A binder at this site on the PAS domain S-box protein from Neobacillus had to cover exposed aromatic and aliphatic side chains while accommodating polar loops, a basic helix and several carboxylates. The binder here was a 118-residue nanobody. All structures and changes in binding were predicted by computer, and none was measured.

Target sequence: MVSNIGQARIKKRELLEVFIKEFTKNNNSLLESQDSIFVIEFNGYLIFLNQTCTSLSGYTAEEAQTLSFLKLVSLDDIDKVYNHFLKTVEGNIQCFDCEIINKNGQRIEIHITKTPIIVDGEFVGVLAKANNQSKR

Starting nanobody: QVQLQESGGGLVQAGGSLRLSCAASGTIFEPVFMGWYRQAPGKEREFVATIDDEGDTYYADSVKGRFTISRDNAKNTVYLQMNSLKPEDTAVYYCAVLEGVPYARVYWGQGTQVTVSS

Backbone model:
Amino acid sequence: MVSNIGQARIKKRELLEVFIKEFTKNNNSLLESQDSIFVIEFNGYLIFLNQTCTSLSGYTAEEAQTLSFLKLVSLDDIDKVYNHFLKTVEGNIQCFDCEIINKNGQRIEIHITKTPIIVDGEFVGVLAKANNQSKR
Amino acid sequence: QVQLQESGGGLVQAGGSLRLSCAASGTIFEPVFMGWYRQAPGKEREFVATIDDEGDTYYADSVKGRFTISRDNAKNTVYLQMNSLKPEDTAVYYCAVLEGVPYARVYWGQGTQVTVSS
Repeated sequence: MVSNIGQARIKKRELLEVFIKEFTKNNNSLLESQDSIFVIEFNGYLIFLNQTCTSLSGYTAEEAQTLSFLKLVSLDDIDKVYNHFLKTVEGNIQCFDCEIINKNGQRIEIHITKTPIIVDGEFVGVLAKANNQSKR
Repeated sequence: QVQLQESGGGLVQAGGSLRLSCAASGTIFEPVFMGWYRQAPGKEREFVATIDDEGDTYYADSVKGRFTISRDNAKNTVYLQMNSLKPEDTAVYYCAVLEGVPYARVYWGQGTQVTVSS
């Protein structure tokens, strides 16, 4: 039995999947760039990662289905990153620096821009672009 | 609309324990994050802990190892078990809930006082 809550969640997920499909179709050069591109679902979980992001983070697209974005964040930066996520949910673009820890345990400094994905007036997810400051 | 009701605050001696509860009433479709912030007099409100809808937990460094967050989805309730309390934990504790559907909204409780005497 699917509740009204379950149907609202399914609809929101479908709107996000349509966005990702159109985004990937129309942004090939950005997706092949040296920037990590990823999408955070409305519940905080990773749903899309480009090749640069999988290489930097060490997680495959399949592994990402079990990851909240906060799992990659160093303990010292959890509060900063979570507060920026809440502001992004409220519709505000957020730019900040933080430290992530990749699958191999390496600490990586990133500069990240989080942009709310709004479809039909509803927040459905976050589009994120991150660059590795350690390569600069 | 959505009302958040904190309980469980009070006065406790250093080294003691308290358990905070925050129950959501009204229509909440599916809380994504449920969490706690605190504010001491003269200070900015600071993050304490949050728990997501899959049960993963995240803590501020200052409380890690002493505080445990949990949730009961059937009751739309989040808990904060506070052990090994220090005078520095004295603050008003606020419940915060991110609802993901139908609208992404952050809701705040009214706060409950926790006072830890030395």

Residues are numbered sequentially along each chain, without an antibody scheme. Every replacement was in the nanobody, and each candidate was compared with the template, meaning the best design up to that point.

F33Y, in CDR1, sharply reduced predicted binding. Phe33 had rested against the target's Leu70, Tyr82 and Phe85, whereas the tyrosine candidate could not be placed reliably. The added hydroxyl may have been too polar or too bulky for this hydrophobic patch.

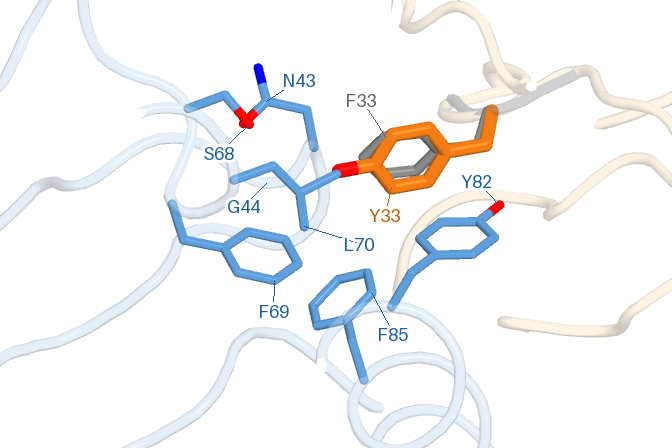
F33Y laid onto the template's pose near target Leu70, Tyr82 and Phe85, with the old side chain gray, the new one orange and target residues blue. Only one of the repeated predictions is pictured each time, with dashes for its possible hydrogen bonds; the text counts only contacts that most of the models share.

F33I was also expected to hurt badly. It gave no trustworthy binding geometry either. Isoleucine is nonpolar but branches close to the backbone, so the patch probably needed a flat ring's shape as well as its hydrophobicity.

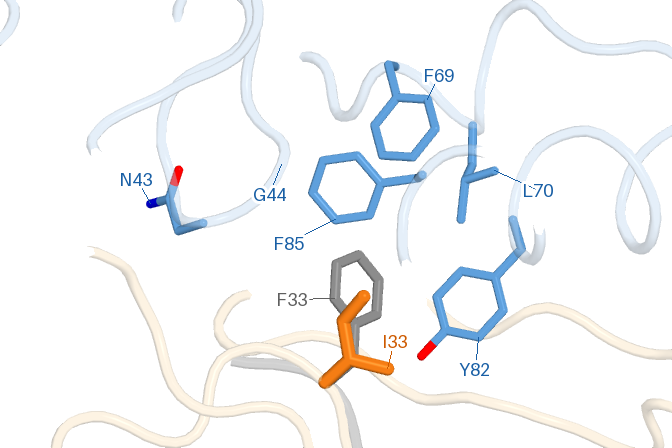
F33I overlaid on the template's pose beside target Leu70, Tyr82 and Phe85.

With E30D in CDR1, predicted binding improved, and this candidate became the template. Aspartate kept glutamate's contact with target Ile5 and its salt bridge to target Arg9, while binder Leu98 gained contact with target Leu86. A shorter side chain may have paid less in lost flexibility for the same charge pairing.

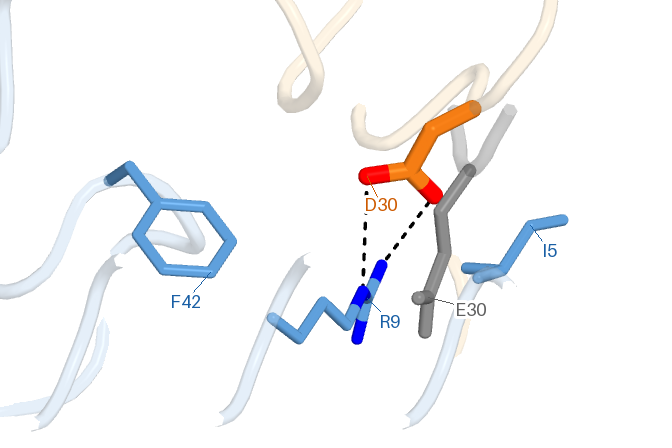
E30D with target Ile5, Arg9 and Phe42.

D52N, in CDR2, left predicted binding essentially unchanged and was not kept. The acid had grazed target Tyr45, and the neutral amide grazed both that residue and target Asn43. Binder Asp56 gained a hydrogen bond to target Tyr45, but some packing on target Leu70, Lys71 and Ile78 was lost, perhaps cancelling the gains.

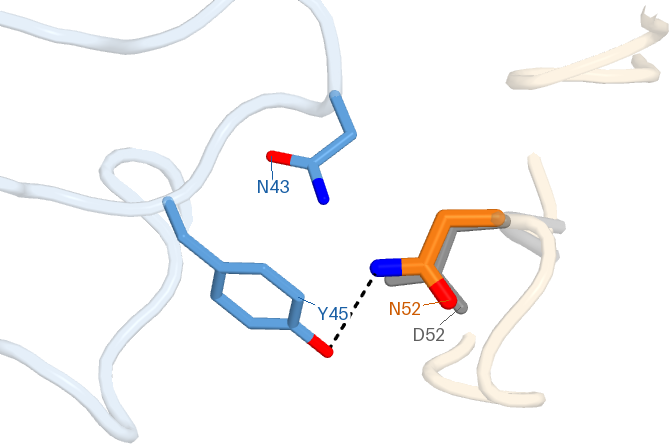
D52N next to target Asn43 and Tyr45.

A large reduction in predicted binding followed V106T in CDR3. Valine had lain against target Leu86 and Glu90, and no dependable complex emerged with threonine. The two are similar in shape, which suggested that trading a methyl for a hydroxyl spoiled a nonpolar contact.

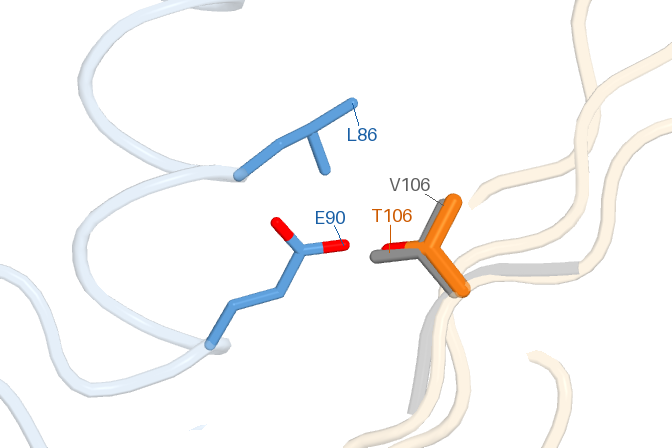
V106T laid onto the template's pose by target Leu86 and Glu90.

F29L, in CDR1, made little difference to predicted binding, so Phe29 stayed. The ring had touched target Asn4 and Ile5, and leucine retained only Ile5. That hydrophobic contact was apparently enough, even without an aromatic ring.

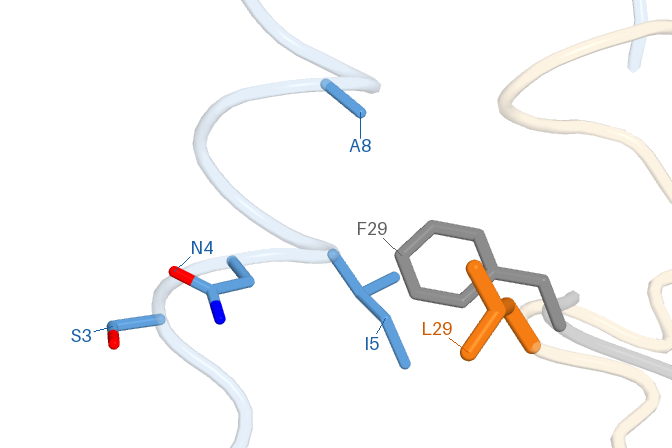
F29L near target Asn4 and Ile5.

At the same position, F29Y reduced predicted binding. Tyrosine lost target Asn4 and only brushed Ile5, while binder Tyr37 took over from Leu98 against target Leu86. Since leucine had been tolerated, the hydroxyl probably interfered with close packing on target Ile5.

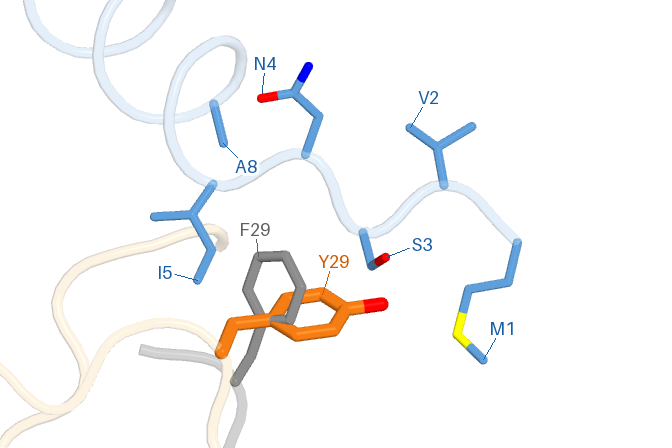
F29Y among target Ser3, Asn4, Ile5 and Ala8.

The CDR3 pair V101L and A104E was expected to hurt severely. Binder Val101 had contacted target Ala8, Arg9, Lys12 and Phe42, and binder Ala104 had met target Phe123, but the candidate's placement was too uncertain to give new contacts. Crowding by leucine or a charge against the aromatic ring could have been responsible, and neither replacement was tested alone.

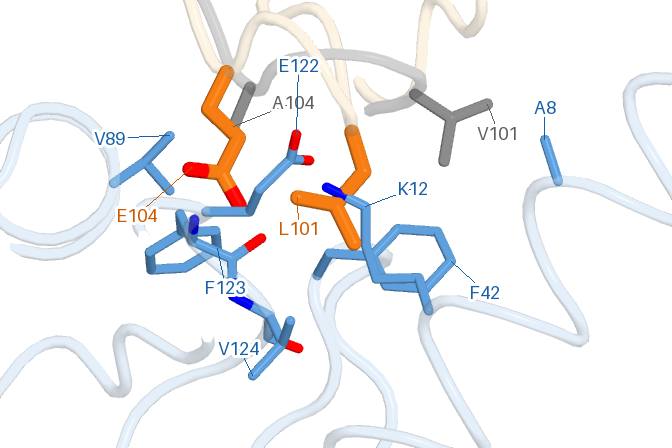
V101L and A104E overlaid on the template's pose with target Ala8, Lys12, Phe42 and Phe123.

Predicted binding held steady with Y58W in CDR2, and the template kept tyrosine. Tryptophan preserved the contacts with target Leu70, Lys71 and Ile78 and also reached Ser68. There seemed to be room for a larger ring, but no clear reward.

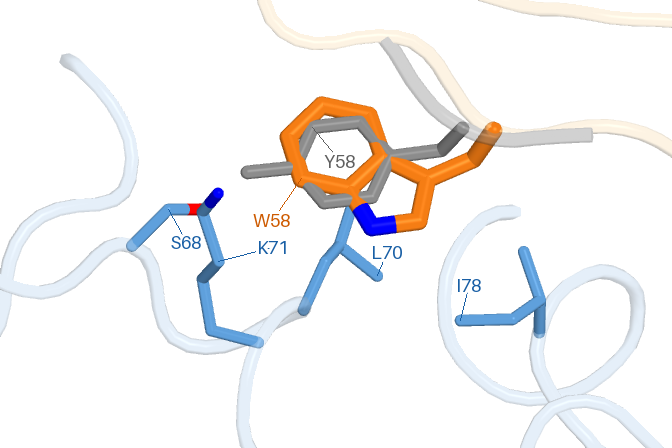
Y58W with target Ser68, Leu70, Lys71 and Ile78.

Combining F33W in CDR1 with V101A in CDR3 greatly reduced predicted binding. Tryptophan kept target Leu70 and Tyr82, added Ser68 and hydrogen-bonded to the target's Asn43 backbone. Alanine retained target Ala8 but gave up Arg9, Lys12 and Phe42. Lost packing or strain from the bigger ring may have outweighed the new hydrogen bonds here and in CDR2, though the pair could not separate those causes.

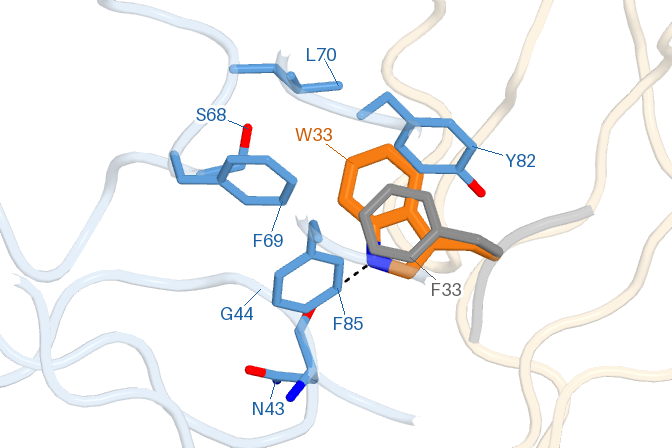
F33W near target Asn43, Ser68, Leu70 and Tyr82.

P102R, in CDR3, was expected to help and was carried forward. Proline's backbone had hydrogen-bonded to target Lys12, whereas arginine made no persistent target contact. The backbone of binder Val101 took over that bond, and binder Tyr103 left target Glu122. The contacts did not explain the gain, although removing proline may have let the loop settle differently.

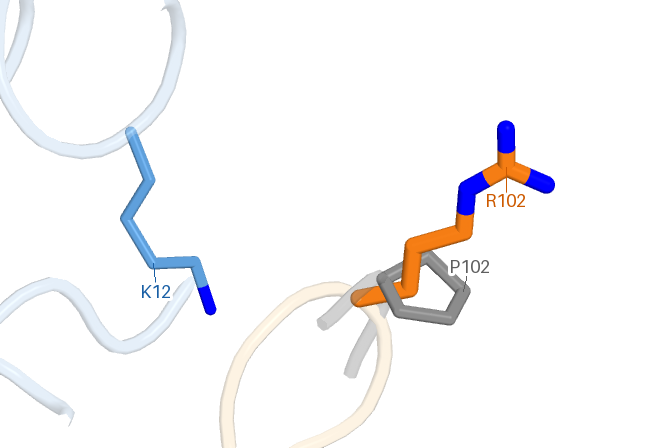
P102R and target Lys12.

Nearby, G100V improved predicted binding and joined the template. The backbone hydrogen bond to target Lys12 survived, and the new side chain covered target Phe42 in place of binder Val101. Valine plausibly supplied nonpolar surface while stiffening a flexible part of CDR3.

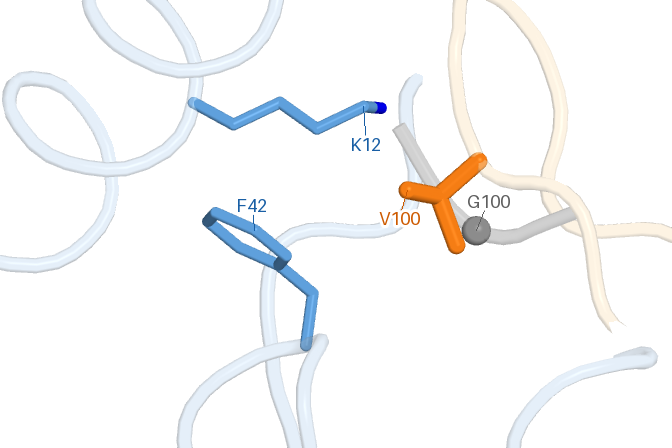
G100V beside target Lys12 and Phe42.

When V32P in CDR1 came together with D52N in CDR2, predicted binding improved, and both were kept. Proline added target Phe42 to valine's contact with target Asn43. Binder Asp52 had only skimmed target Tyr45 and Ser68, but asparagine, whose amide can donate hydrogen bonds, engaged the target's Asn43 backbone. Binder Asp53 also bonded to Asn43, while binder Asp56 lost its salt bridge to target Lys71. D52N had been neutral on an earlier template, so its effect may have depended on context, but V32P was never tried alone.

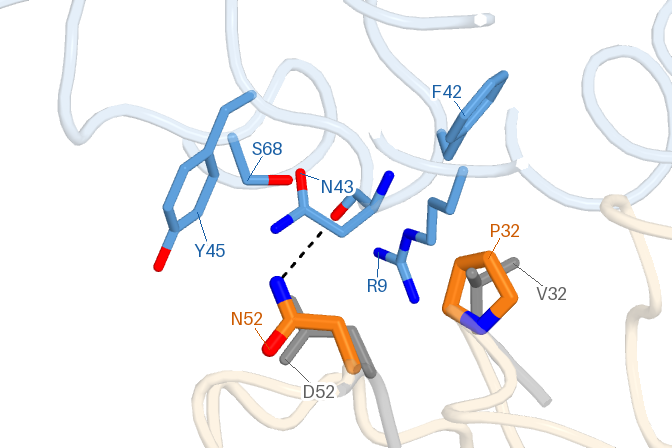
V32P and D52N with target Phe42, Asn43, Tyr45 and Ser68.

V100I left predicted binding about where it was, and valine remained. Isoleucine kept the backbone bond to target Lys12 and the packing on target Phe42 and Phe123, adding side-chain contact with the target's Arg9 and Lys12. Valine had probably already covered the useful hydrophobic surface.

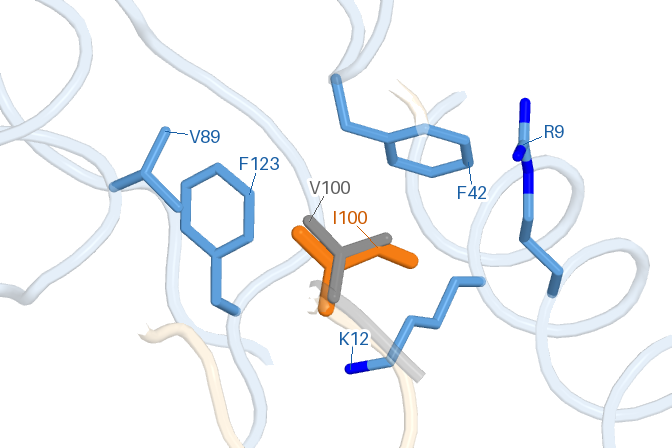
V100I amid target Arg9, Lys12, Phe42 and Phe123.

For F33G with Y58V, predicted binding was heavily reduced. Binder Phe33 had by then sat against target Asn43, Gly44, Tyr82 and Phe85, while binder Tyr58 touched target Leu70 and hydrogen-bonded to target Ser68. No convincing arrangement was found without the two rings, presumably because too much packing had gone, though their separate shares were unknown.

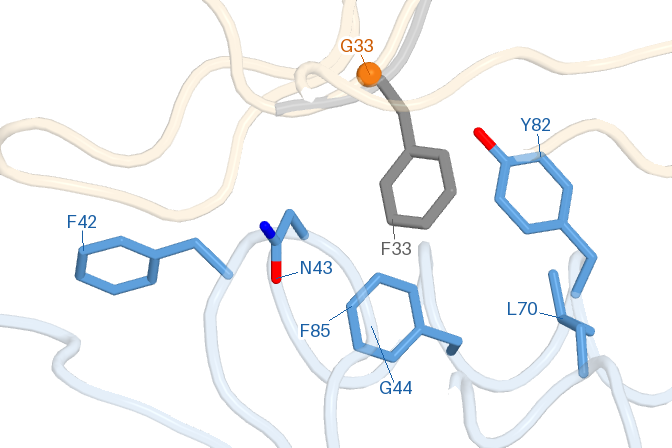
F33G laid onto the template's pose near target Asn43, Gly44, Tyr82 and Phe85.

D53T, in CDR2, was expected neither to help nor to hurt, and was not adopted. Threonine kept a hydrogen bond to target Asn43 but lost the salt bridge to target Arg9. Either that charge pair contributed little, or a new bond from binder Asn52 to target Tyr45 compensated.

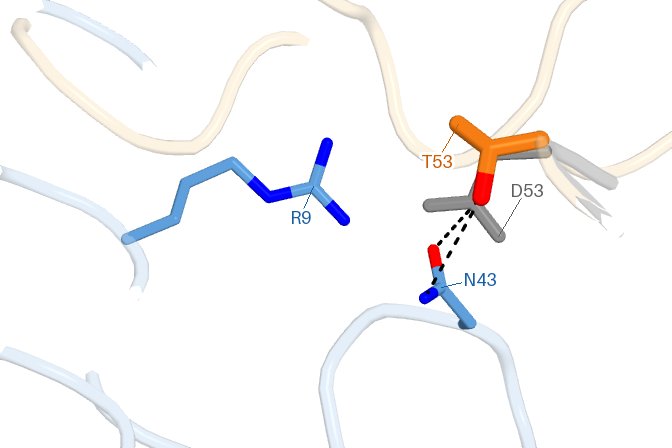
D53T with target Arg9 and Asn43.

Y58L reduced predicted binding. Leucine held on to target Leu70 and reached Ile78, but lost tyrosine's packing and hydrogen bond with target Ser68, and binder Lys64 parted from target Leu75. Given the earlier tolerance of tryptophan, this surface seemed to prefer a broad aromatic side chain.

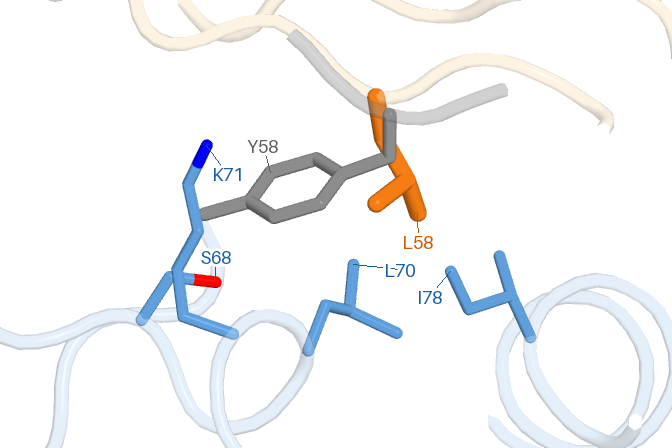
Y58L near target Ser68, Leu70 and Ile78.

F33M was expected to hurt, so the template stood. Methionine kept target Asn43 and Tyr82 but lost Gly44 and Phe85, and binder Tyr58 no longer hydrogen-bonded to target Ser68. A thin, flexible chain apparently could not fill the space as the phenyl ring had.

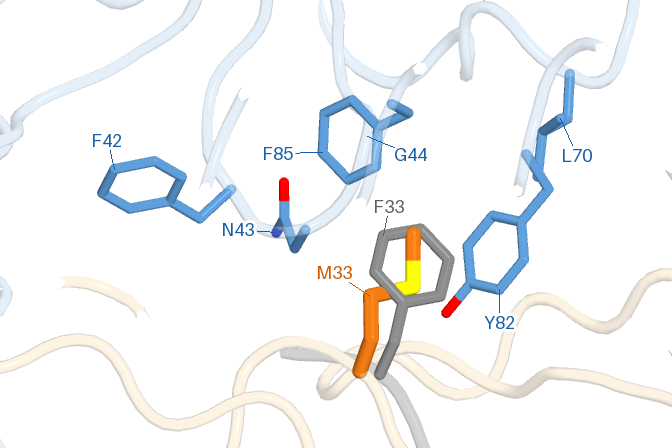
F33M with target Asn43, Gly44, Tyr82 and Phe85.

The best design overall carried E30D, V32P, D52N, G100V and P102R. Its predicted binding was greatly improved over the start, and its interface was modelled with confidence.

Final nanobody: QVQLQESGGGLVQAGGSLRLSCAASGTIFDPPFMGWYRQAPGKEREFVATINDEGDTYYADSVKGRFTISRDNAKNTVYLQMNSLKPEDTAVYYCAVLEVVRYARVYWGQGTQVTVSS

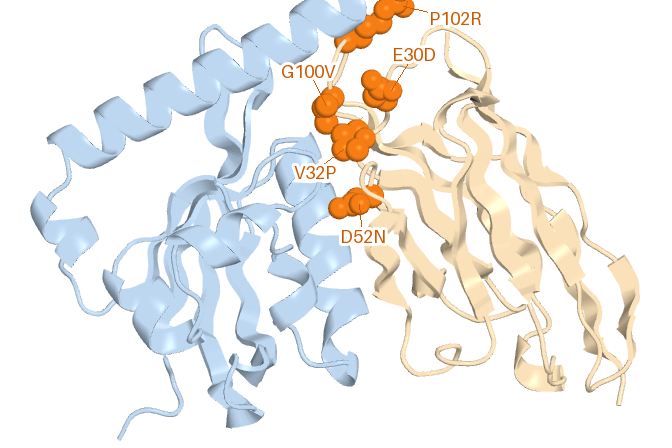
The whole final complex, with the target pale blue, the binder pale orange and side chains that differ from the start as orange spheres.

The predictions favored phenylalanine at binder position 33, against target Tyr82 and Phe85, along with an aromatic at 58 over target Ser68 and Leu70, valine at 106 against target Leu86, and phenylalanine or leucine at 29 beside target Ile5. They also favored valine or isoleucine at 100 on target Phe42, the shorter acid at 30, arginine over proline at 102, and the binder's Pro32 and Asn52 together at the target's Asn43 loop. The nanobody's Tyr37, Phe47 and Thr50 contacted the helix bearing target Tyr82 but were never varied.

The predictions argued against adding hydroxyls at binder positions 29, 33 and 106, or replacing the rings at 33 and 58 with nonaromatic chains. Changes at 101 and 104 deserved caution, although they fared badly only in pairs. Extra bulk at 58, or beyond valine at 100, added contacts without improving predicted binding.